Designing a minibinder against Thermotoga GrpE

The binder in this story covered a patch of short strands and loops on GrpE from Thermotoga sp., a surface where aromatic rings and a proline lie beside charged side chains. The structures and outcomes described here were all computed, with each effect judged at the modelled interface, and none was measured.

The target sequence: MSEKEKKELTQECEELKEKYKELEEYAKRLKAEYENYREEVAREKRELIKNANEYLISKLIPVLDDFERALNQGEKGDAFYEGVKMIYKKLLNVLEKEGLTKIHVGEKFDPFEHEAVERVETEDVEEYTVLEVVESGYKFHGKVLKPAKVKVAVKPRKKEAEKVEEPSDKKE

The starting binder, a helical protein of 77 residues: GEEEAFERFLREDEEARRLLRLAERYGEYSAVYLEILVDMVRDRAREDPANRRGWRYLLRRVERARRLAEEAERLAQ

Predicted starting complex, target first:
């Protein structure tokens, strides 16, 4: 075998090694991309399943409100009332296991979880104190589906106090 | 200019971003609730003078939302 032939074989061997290395790197990248894609698809599927219940649960919230309204008007201690109350609690527990939670209403108004349905001008309490919970609010997996409806304390506006009263007591 | 400065303010303040999103959904809320949001944003402008321009810009957005909600409630009568 000539020195020229030996040199050509060595060169072909090195070229094959480089092509193999390039192919191996490509295969590793392709495998990584496939694994990432699989993870993304799995994540998207879990999110879809989780969010599928959101719409149905949001449609059930008015039914929960109706239960609360009915129970507020019923006779505590009555057998029918207590039976309905237990059914309501069972329904709520099922929904809570699916990710529904009642919004906690503390002392202070939270504009992101509460909706003020009434302003009460007073100086008796700190401004933005929750005075009353009118309707329950609900979250689904931490997302507010319905804010808690509350009455909120605000400071009196001084502009109304600047009205000029009529200077005379009319005997008319 | 002013809009660009406001966008920068929003990137840095999560509370402001959340309040803006509430104002943009004004049709879902009562005018009374939006009145309280106006007051709260006004208070924030006083409490955070370093970002007063951003809070004042947001205040205009929330006040617009309140007016639209009041008009919608009046028309629904």
């Amino acid at each position: 075998m000539s020195e020229k032939e030996k040199k050509e074989l060595t060169q072909e061997c090195e070229e094959l090694k480089e092509k193999y290395k390039e192919l191996e790197e490509y295969a590793k990248r392709l495998k990584a991309e496939y694994e990432n894609y699989r993870e993304e698809v799995a994540r998207e599927k879990r999110e879809l399943i989780k969010n599928a219940n959101e719409y149905l649960i949001s449609k059930l919230i008015p039914v929960l409100d109706d239960f609360e309204r009915a129970l507020n008007q019923g006779e505590k201690g009555d057998a029918f009332y207590e039976g309905v109350k237990m059914i309501y609690k069972k329904l709520l527990n099922v929904l809570e296991k699916e990710g529904l939670t009642k919004i906690h209403v503390g002392e202070k108004f939270d504009p992101f979880e509460h909706e003020a349905v009434e302003r009460v001008e007073t100086e008796d309490v700190e401004e933005y104190t929750v005075l009353e919970v009118v309707e329950s609010g609900y979250k689904f997996h931490g997302k507010v589906l319905k804010p808690a409806k509350v009455k909120v304390a605000v400071k009196p506006r001084k502009k109304e106090a600047e009205k000029v009263e009529e200077p005379s007591d009319k005997k008319e | 200019g002013e809009e660009e400065a406001f966008e920068r303010f929003l990137r840095e303040d999560e509370e402001a971003r959340r309040l803006l999103r509430l104002a943009e959904r004004y049709g879902e809320y009562s005018a009374v609730y939006l009145e309280i949001l106006v007051d709260m944003v006004r208070d924030r402008a006083r409490e955070d003078p370093a970002n007063r321009r951003g809070w004042r810009y947001l205040l205009r957005r929330v006040e617009r939302a309140r007016r639209l909600a009041e008009e919608a409630e009046r028309l629904a009568q």

Every residue numbered above 100 belongs to GrpE, and the others named here belong to the binder. At the start, the binder's second helix leaned on F112, the following loop met E115 and A116, and the third helix lay across F109, P111, R119 and Y128. A script made each new design by swapping residues in the best one so far, called the reference.

The first design combined V32N and L37K in the third helix. V32 had rested against E118 and R119, while L37 grazed P111. Predicted binding was far weaker, and the binder could not be placed reliably. Putting polar groups on a hydrophobic face may have been costly, though neither swap can be blamed alone.

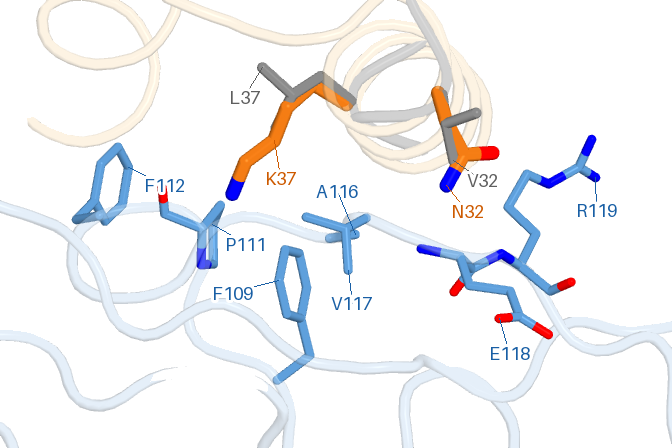
V32N and L37K laid onto the earlier pose near P111, E118 and R119, with old side chains gray, new ones orange and target residues blue. The close-ups each come from a single predicted structure, whose polar contacts are dashed; the text goes by what most predictions agree on, which may be fewer bonds.

Next came E15L in the second helix and Y33Q in the third. E15 had touched F112, and Y33 had lain against F109, E115 and A116 while hydrogen bonding to the P111 backbone. This pair strengthened predicted binding and became the reference. L15 stayed on F112, and Q33 hydrogen bonded to the backbone of P111, H114 and A116. Leucine plausibly suits an aromatic neighbor better than glutamate does, and glutamine's amide can both donate and accept hydrogen bonds, so either swap could have helped.

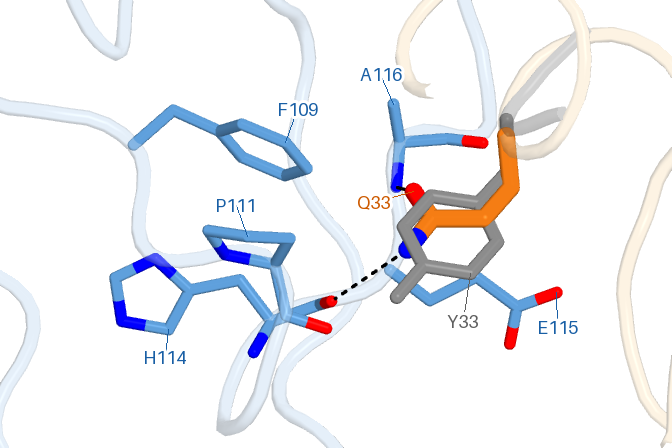
Y33Q near P111, H114 and A116, with the old binder laid onto the new pose.

Farther along the third helix, R42L removed a positive charge near the target's R157, and A45R replaced an alanine with no lasting contact. Predicted binding was essentially unchanged, so the reference stayed. L42 met V164 and R45 brushed E165, peripheral contacts that apparently added little.

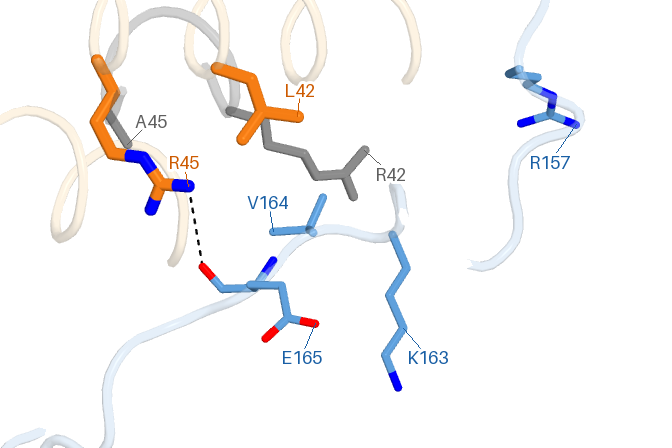
R42L and A45R beside the target's R157, V164 and E165.

V32M, on its own, lengthened a side chain that now nestled against A116, V117, E118 and R119. The result was much weaker predicted binding, with no dependable pose. Valine sat close to this target strand, and there was probably too little room for methionine.

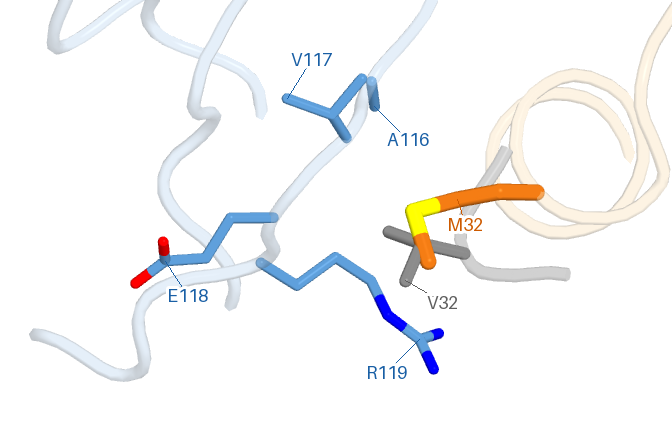
V32M with target residues A116 through R119.

Another design paired R18L with R42L, replacing one arginine that lay on F112 and another near R157. Predicted binding weakened. L18 touched P111 and F112, and E14 reached F112, but L19 and L22 lost their hold on that loop, and L42 found no steady partner. Since R42L had been tolerated in another pairing, the rearrangement around position 18 is the likelier cause.

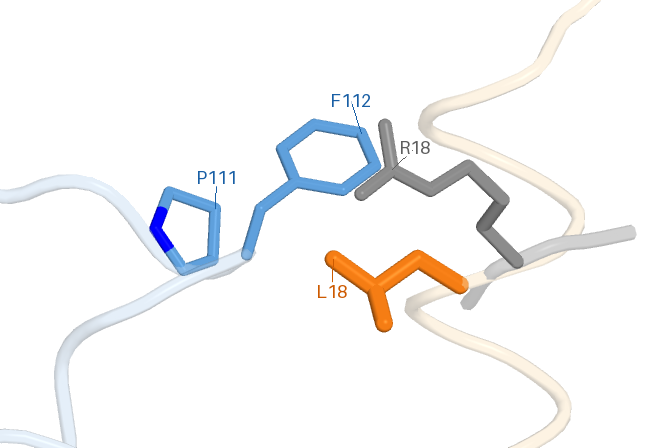
R18L next to the target's P111 and F112.

L22W put tryptophan in the second helix where leucine had fitted against P111 and F112. Binding was predicted to be far weaker, and no trustworthy arrangement of the complex emerged. Both residues are hydrophobic, which suggests that the trouble was the size or shape of the double ring.

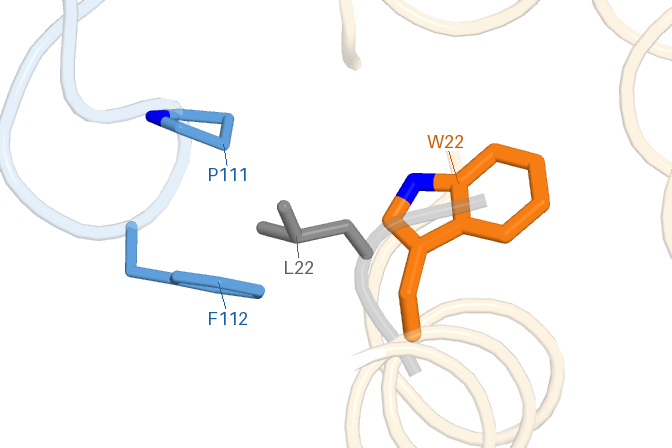
L22W laid onto the earlier pose beside P111 and F112.

R42Y and D43L were tried together. R42 sat near R157, while D43 sat near the similarly charged E127 and hydrogen bonded to Y128. Predicted binding came out much weaker. Y42 reached E166, L43 only skimmed Y128, and the binder's D39 lost a salt bridge to R157. The missing polar bonds may have outweighed any relief from charge repulsion.

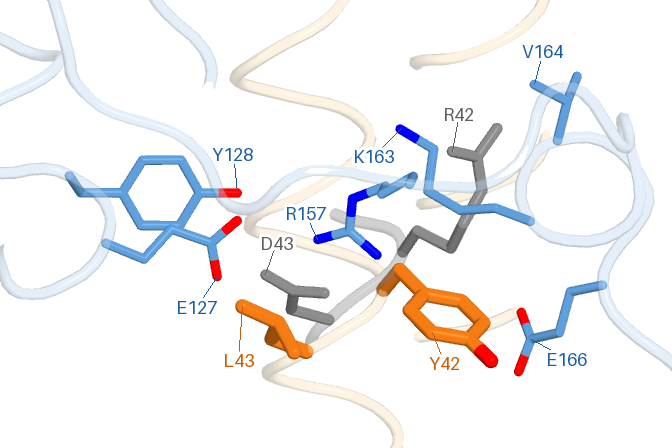
R42Y and D43L among E127, Y128, R157 and E166.

D39E lengthened the acid that paired with R157, and A45Q altered a position clear of the target. There was no real change in predicted binding, and neither swap was kept. E39 made the same salt bridge and Q45 remained out of contact, consistent with an interface whose chemistry had hardly moved.

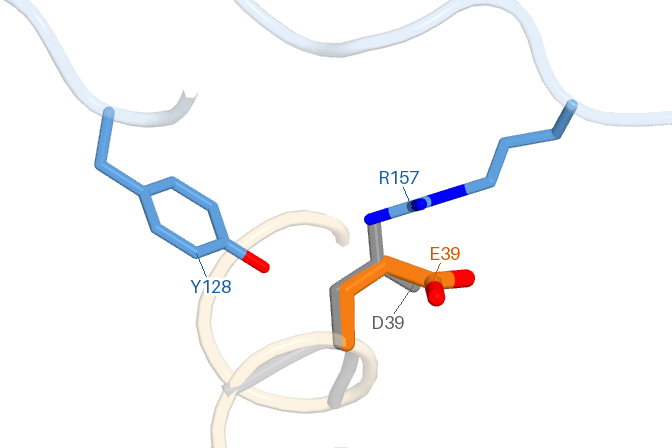
D39E with the target's Y128 and R157.

D39L then replaced that same aspartate, and its salt bridge to R157, with a hydrocarbon side chain. Predicted binding grew stronger, making this the new reference. L39 settled against Y128, V154 and R157, and the binder's R42 no longer sat close to R157. With only one swap, the gain belongs to leucine, probably because covering this partly nonpolar patch was worth more than a salt bridge that competes with water.

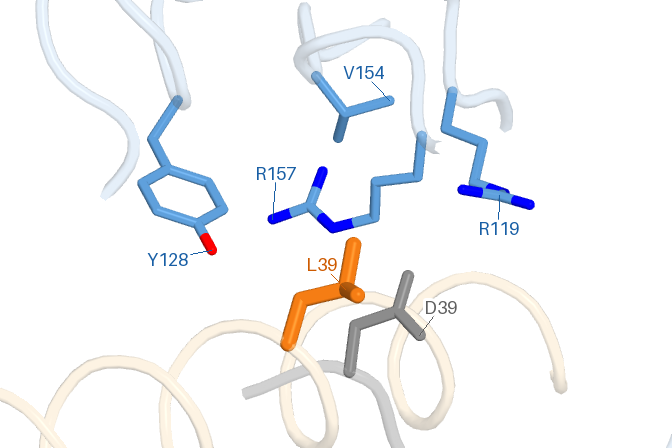
D39L surrounded by R119, Y128, V154 and R157.

S30P and V32T changed the binder's loop and the start of its third helix. S30 had hydrogen bonded to E115 through its own backbone, and also to the backbone of A116, while V32 lay along the target strand. Weaker predicted binding followed. T32 kept valine's contacts, but P30 merely touched E115, and Q33 lost its contact there. Proline has neither a backbone NH nor a hydroxyl, so the lost hydrogen bonds offer a likely explanation.

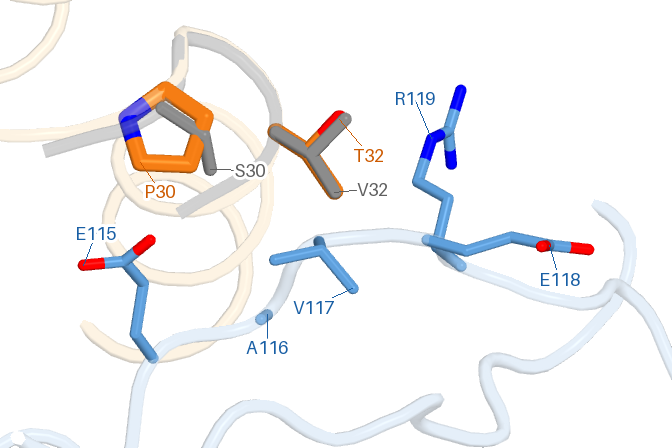
S30P and V32T along target residues E115 through R119.

V32T appeared again with L20Y, joining the swap against A116 through R119 to one at a second-helix leucine that had no regular target contact. This time predicted binding was far weaker. The binder shifted, T32 no longer reached R119, and Y29 left E115. Y20 stayed off the target, so it may have acted indirectly by disturbing how the binder's helices fit together.

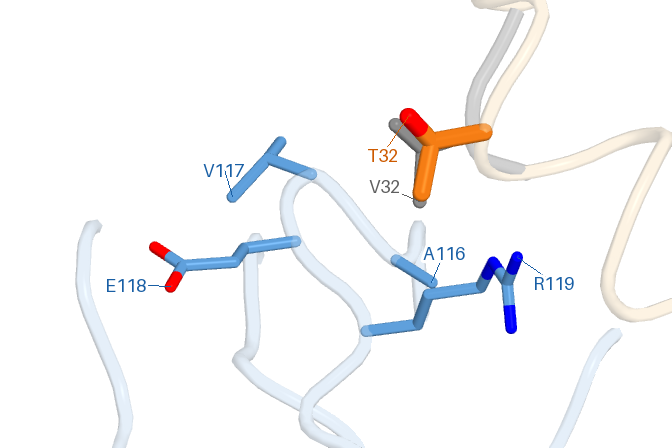
V32T facing A116, V117, E118 and R119.

A further design combined V32T at the strand with I36V, which trimmed an isoleucine lying on F109 and Y128. Predicted binding held about level, and the reference was retained. T32 preserved the strand contacts, and V36 touched F109, A116, R119 and Y128. Both replacements branch close to the backbone like the originals, which may explain why they were tolerated.

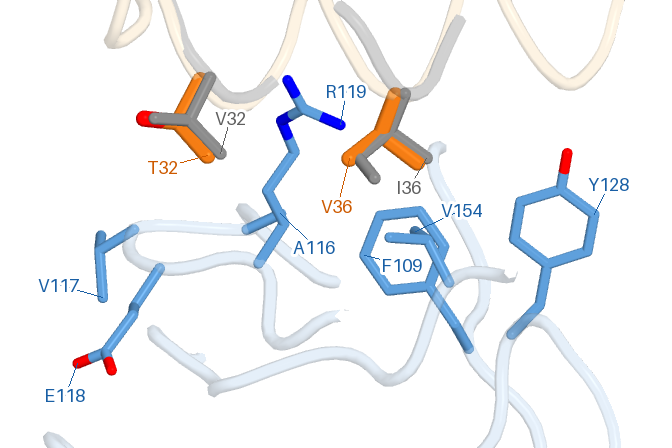
I36V and V32T near F109, A116, R119 and Y128.

L19Y and L34F introduced rings into the second and third helices. L19 had touched F112, whereas L34 had no consistent target partner. The design showed stronger predicted binding and took over as the reference. Y19 lay against F112, F34 remained off the target, and Q33 lost its contact with E115. Ring-to-ring packing or a firmer binder core could be responsible, but the contacts do not settle which.

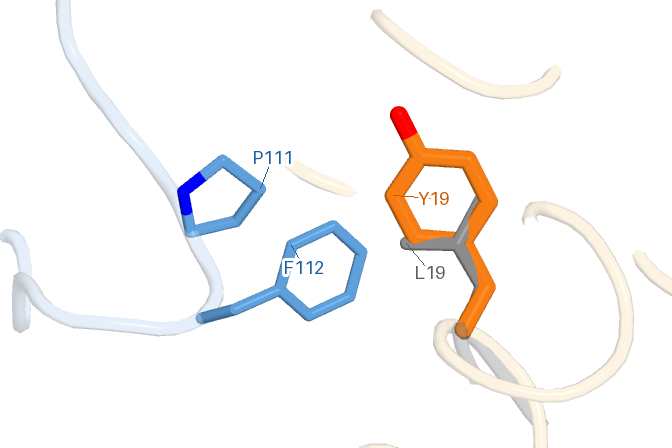
L19Y beside the target's P111 and F112.

L37G and M40V shortened two third-helix residues, a leucine on P111 and a methionine spanning F109, P111 and Y128. Predicted binding became much weaker. G37 lost contact, V40 reached only Y128, and the binder moved, with Y19 and L22 leaving the target loop as E14, L15 and R18 made new contacts there. The lost bulk probably unseated the helix, and glycine may also have destabilized it.

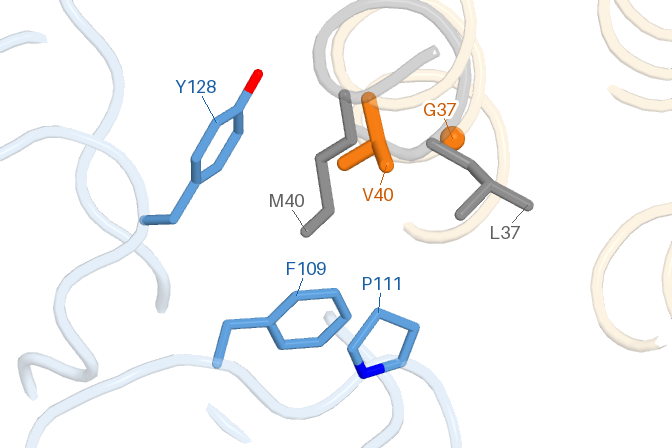
L37G and M40V opposite F109, P111 and Y128.

L39F enlarged the leucine resting on Y128, V154 and R157. Predicted binding was about the same, so leucine stayed. F39 also reached R119 and I36 gained V154, but E35 stopped packing against R119. This site seemed to have room for a ring without rewarding it.

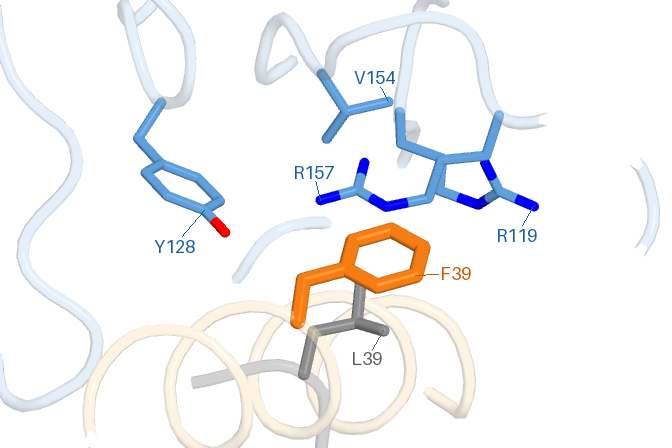
L39F among R119, Y128, V154 and R157.

Y19F removed the hydroxyl from the ring on F112, while R42A removed an arginine that by now formed a salt bridge with E162. Together they made little difference to predicted binding and were not carried forward. F19 still touched F112, and A42 had no stable contact, suggesting that neither the hydroxyl nor that salt bridge was essential.

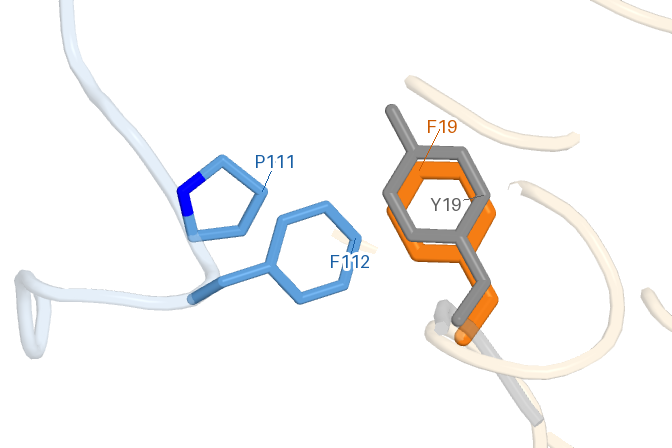
Y19F with the target's P111 and F112.

Y19I and I36W replaced the tyrosine on F112 and an isoleucine tucked among F109, R119, Y128 and V152. The prediction was for far weaker binding, with no reliable placement of the binder. Tryptophan may have overfilled the space at position 36, although losing the ring at 19 could have contributed.

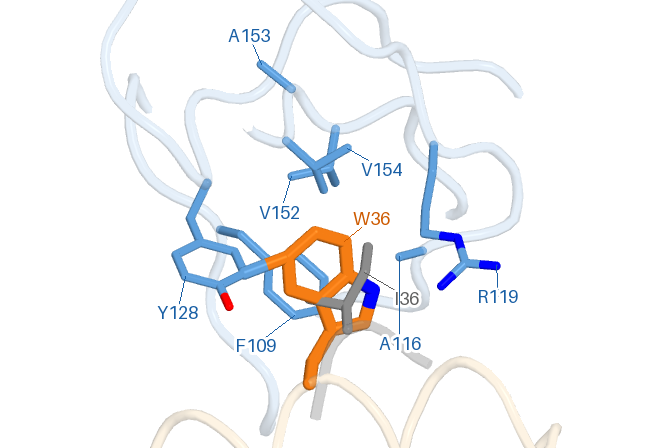
I36W amid F109, R119, Y128 and V152.

V32T was also paired with Q33H, changing the valine on the strand and the glutamine bonded to the backbone of P111, H114 and A116. Predicted binding remained comparable, leaving the reference in place. T32 held the strand contacts. H33 kept hydrogen bonds to P111 and A116, lost the one to H114, and pressed against F109, P111 and E115, perhaps trading polar bonding for packing.

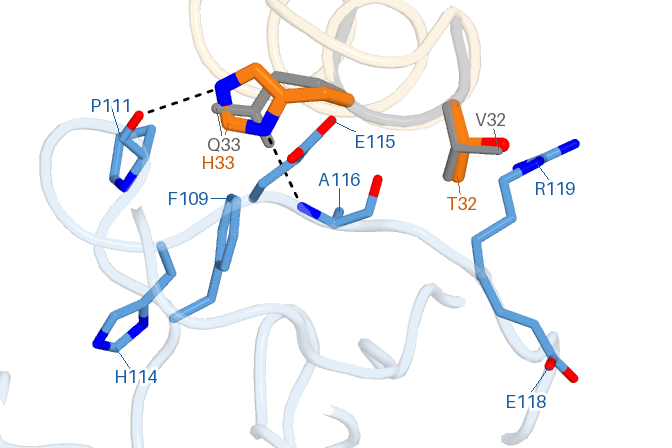
Q33H and V32T near F109, P111, H114, E115 and A116.

The best design overall was the reference established by L19Y and L34F, which also carried E15L, Y33Q and D39L. Its predicted binding was far stronger than that of the starting binder, and its interface was modelled with confidence.

Its sequence: GEEEAFERFLREDELARRYLRLAERYGEYSAVQFEILVLMVRDRAREDPANRRGWRYLLRRVERARRLAEEAERLAQ

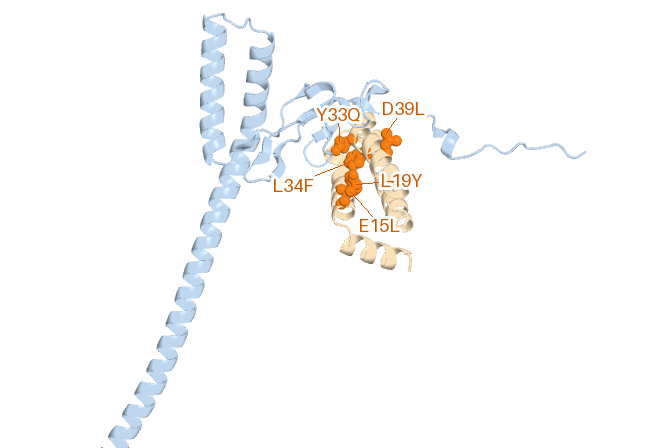
The final complex, with GrpE pale blue, the binder pale orange and side chains that differ from the start as orange spheres.

Taken together, the predictions favored a binder that surrounded the target's P111 and F112 with L15, R18, an aromatic ring at 19 and L22. Along the neighboring strand they favored serine's hydrogen bonds at 30, a compact valine at 32, and a side chain at 33 able to bond to the target backbone, such as glutamine or histidine. Threonine at 32 was tolerated in some pairings. Across F109, Y128 and V154, the preferred surface was hydrophobic, with isoleucine or valine at 36, L37, leucine or phenylalanine at 39, and M40, edged by the hydrogen bond from D43. Positions 42 and 45 appeared to matter little.

The clearest changes to avoid were methionine at 32 and tryptophan at 22, and leucine was preferable to an acid at 39. Paired swaps also cautioned, less directly, against leucine at 18 or 43, tyrosine at 20, proline at 30, tryptophan at 36, added polarity at 32 and 37 together, and stripping bulk from 37 and 40.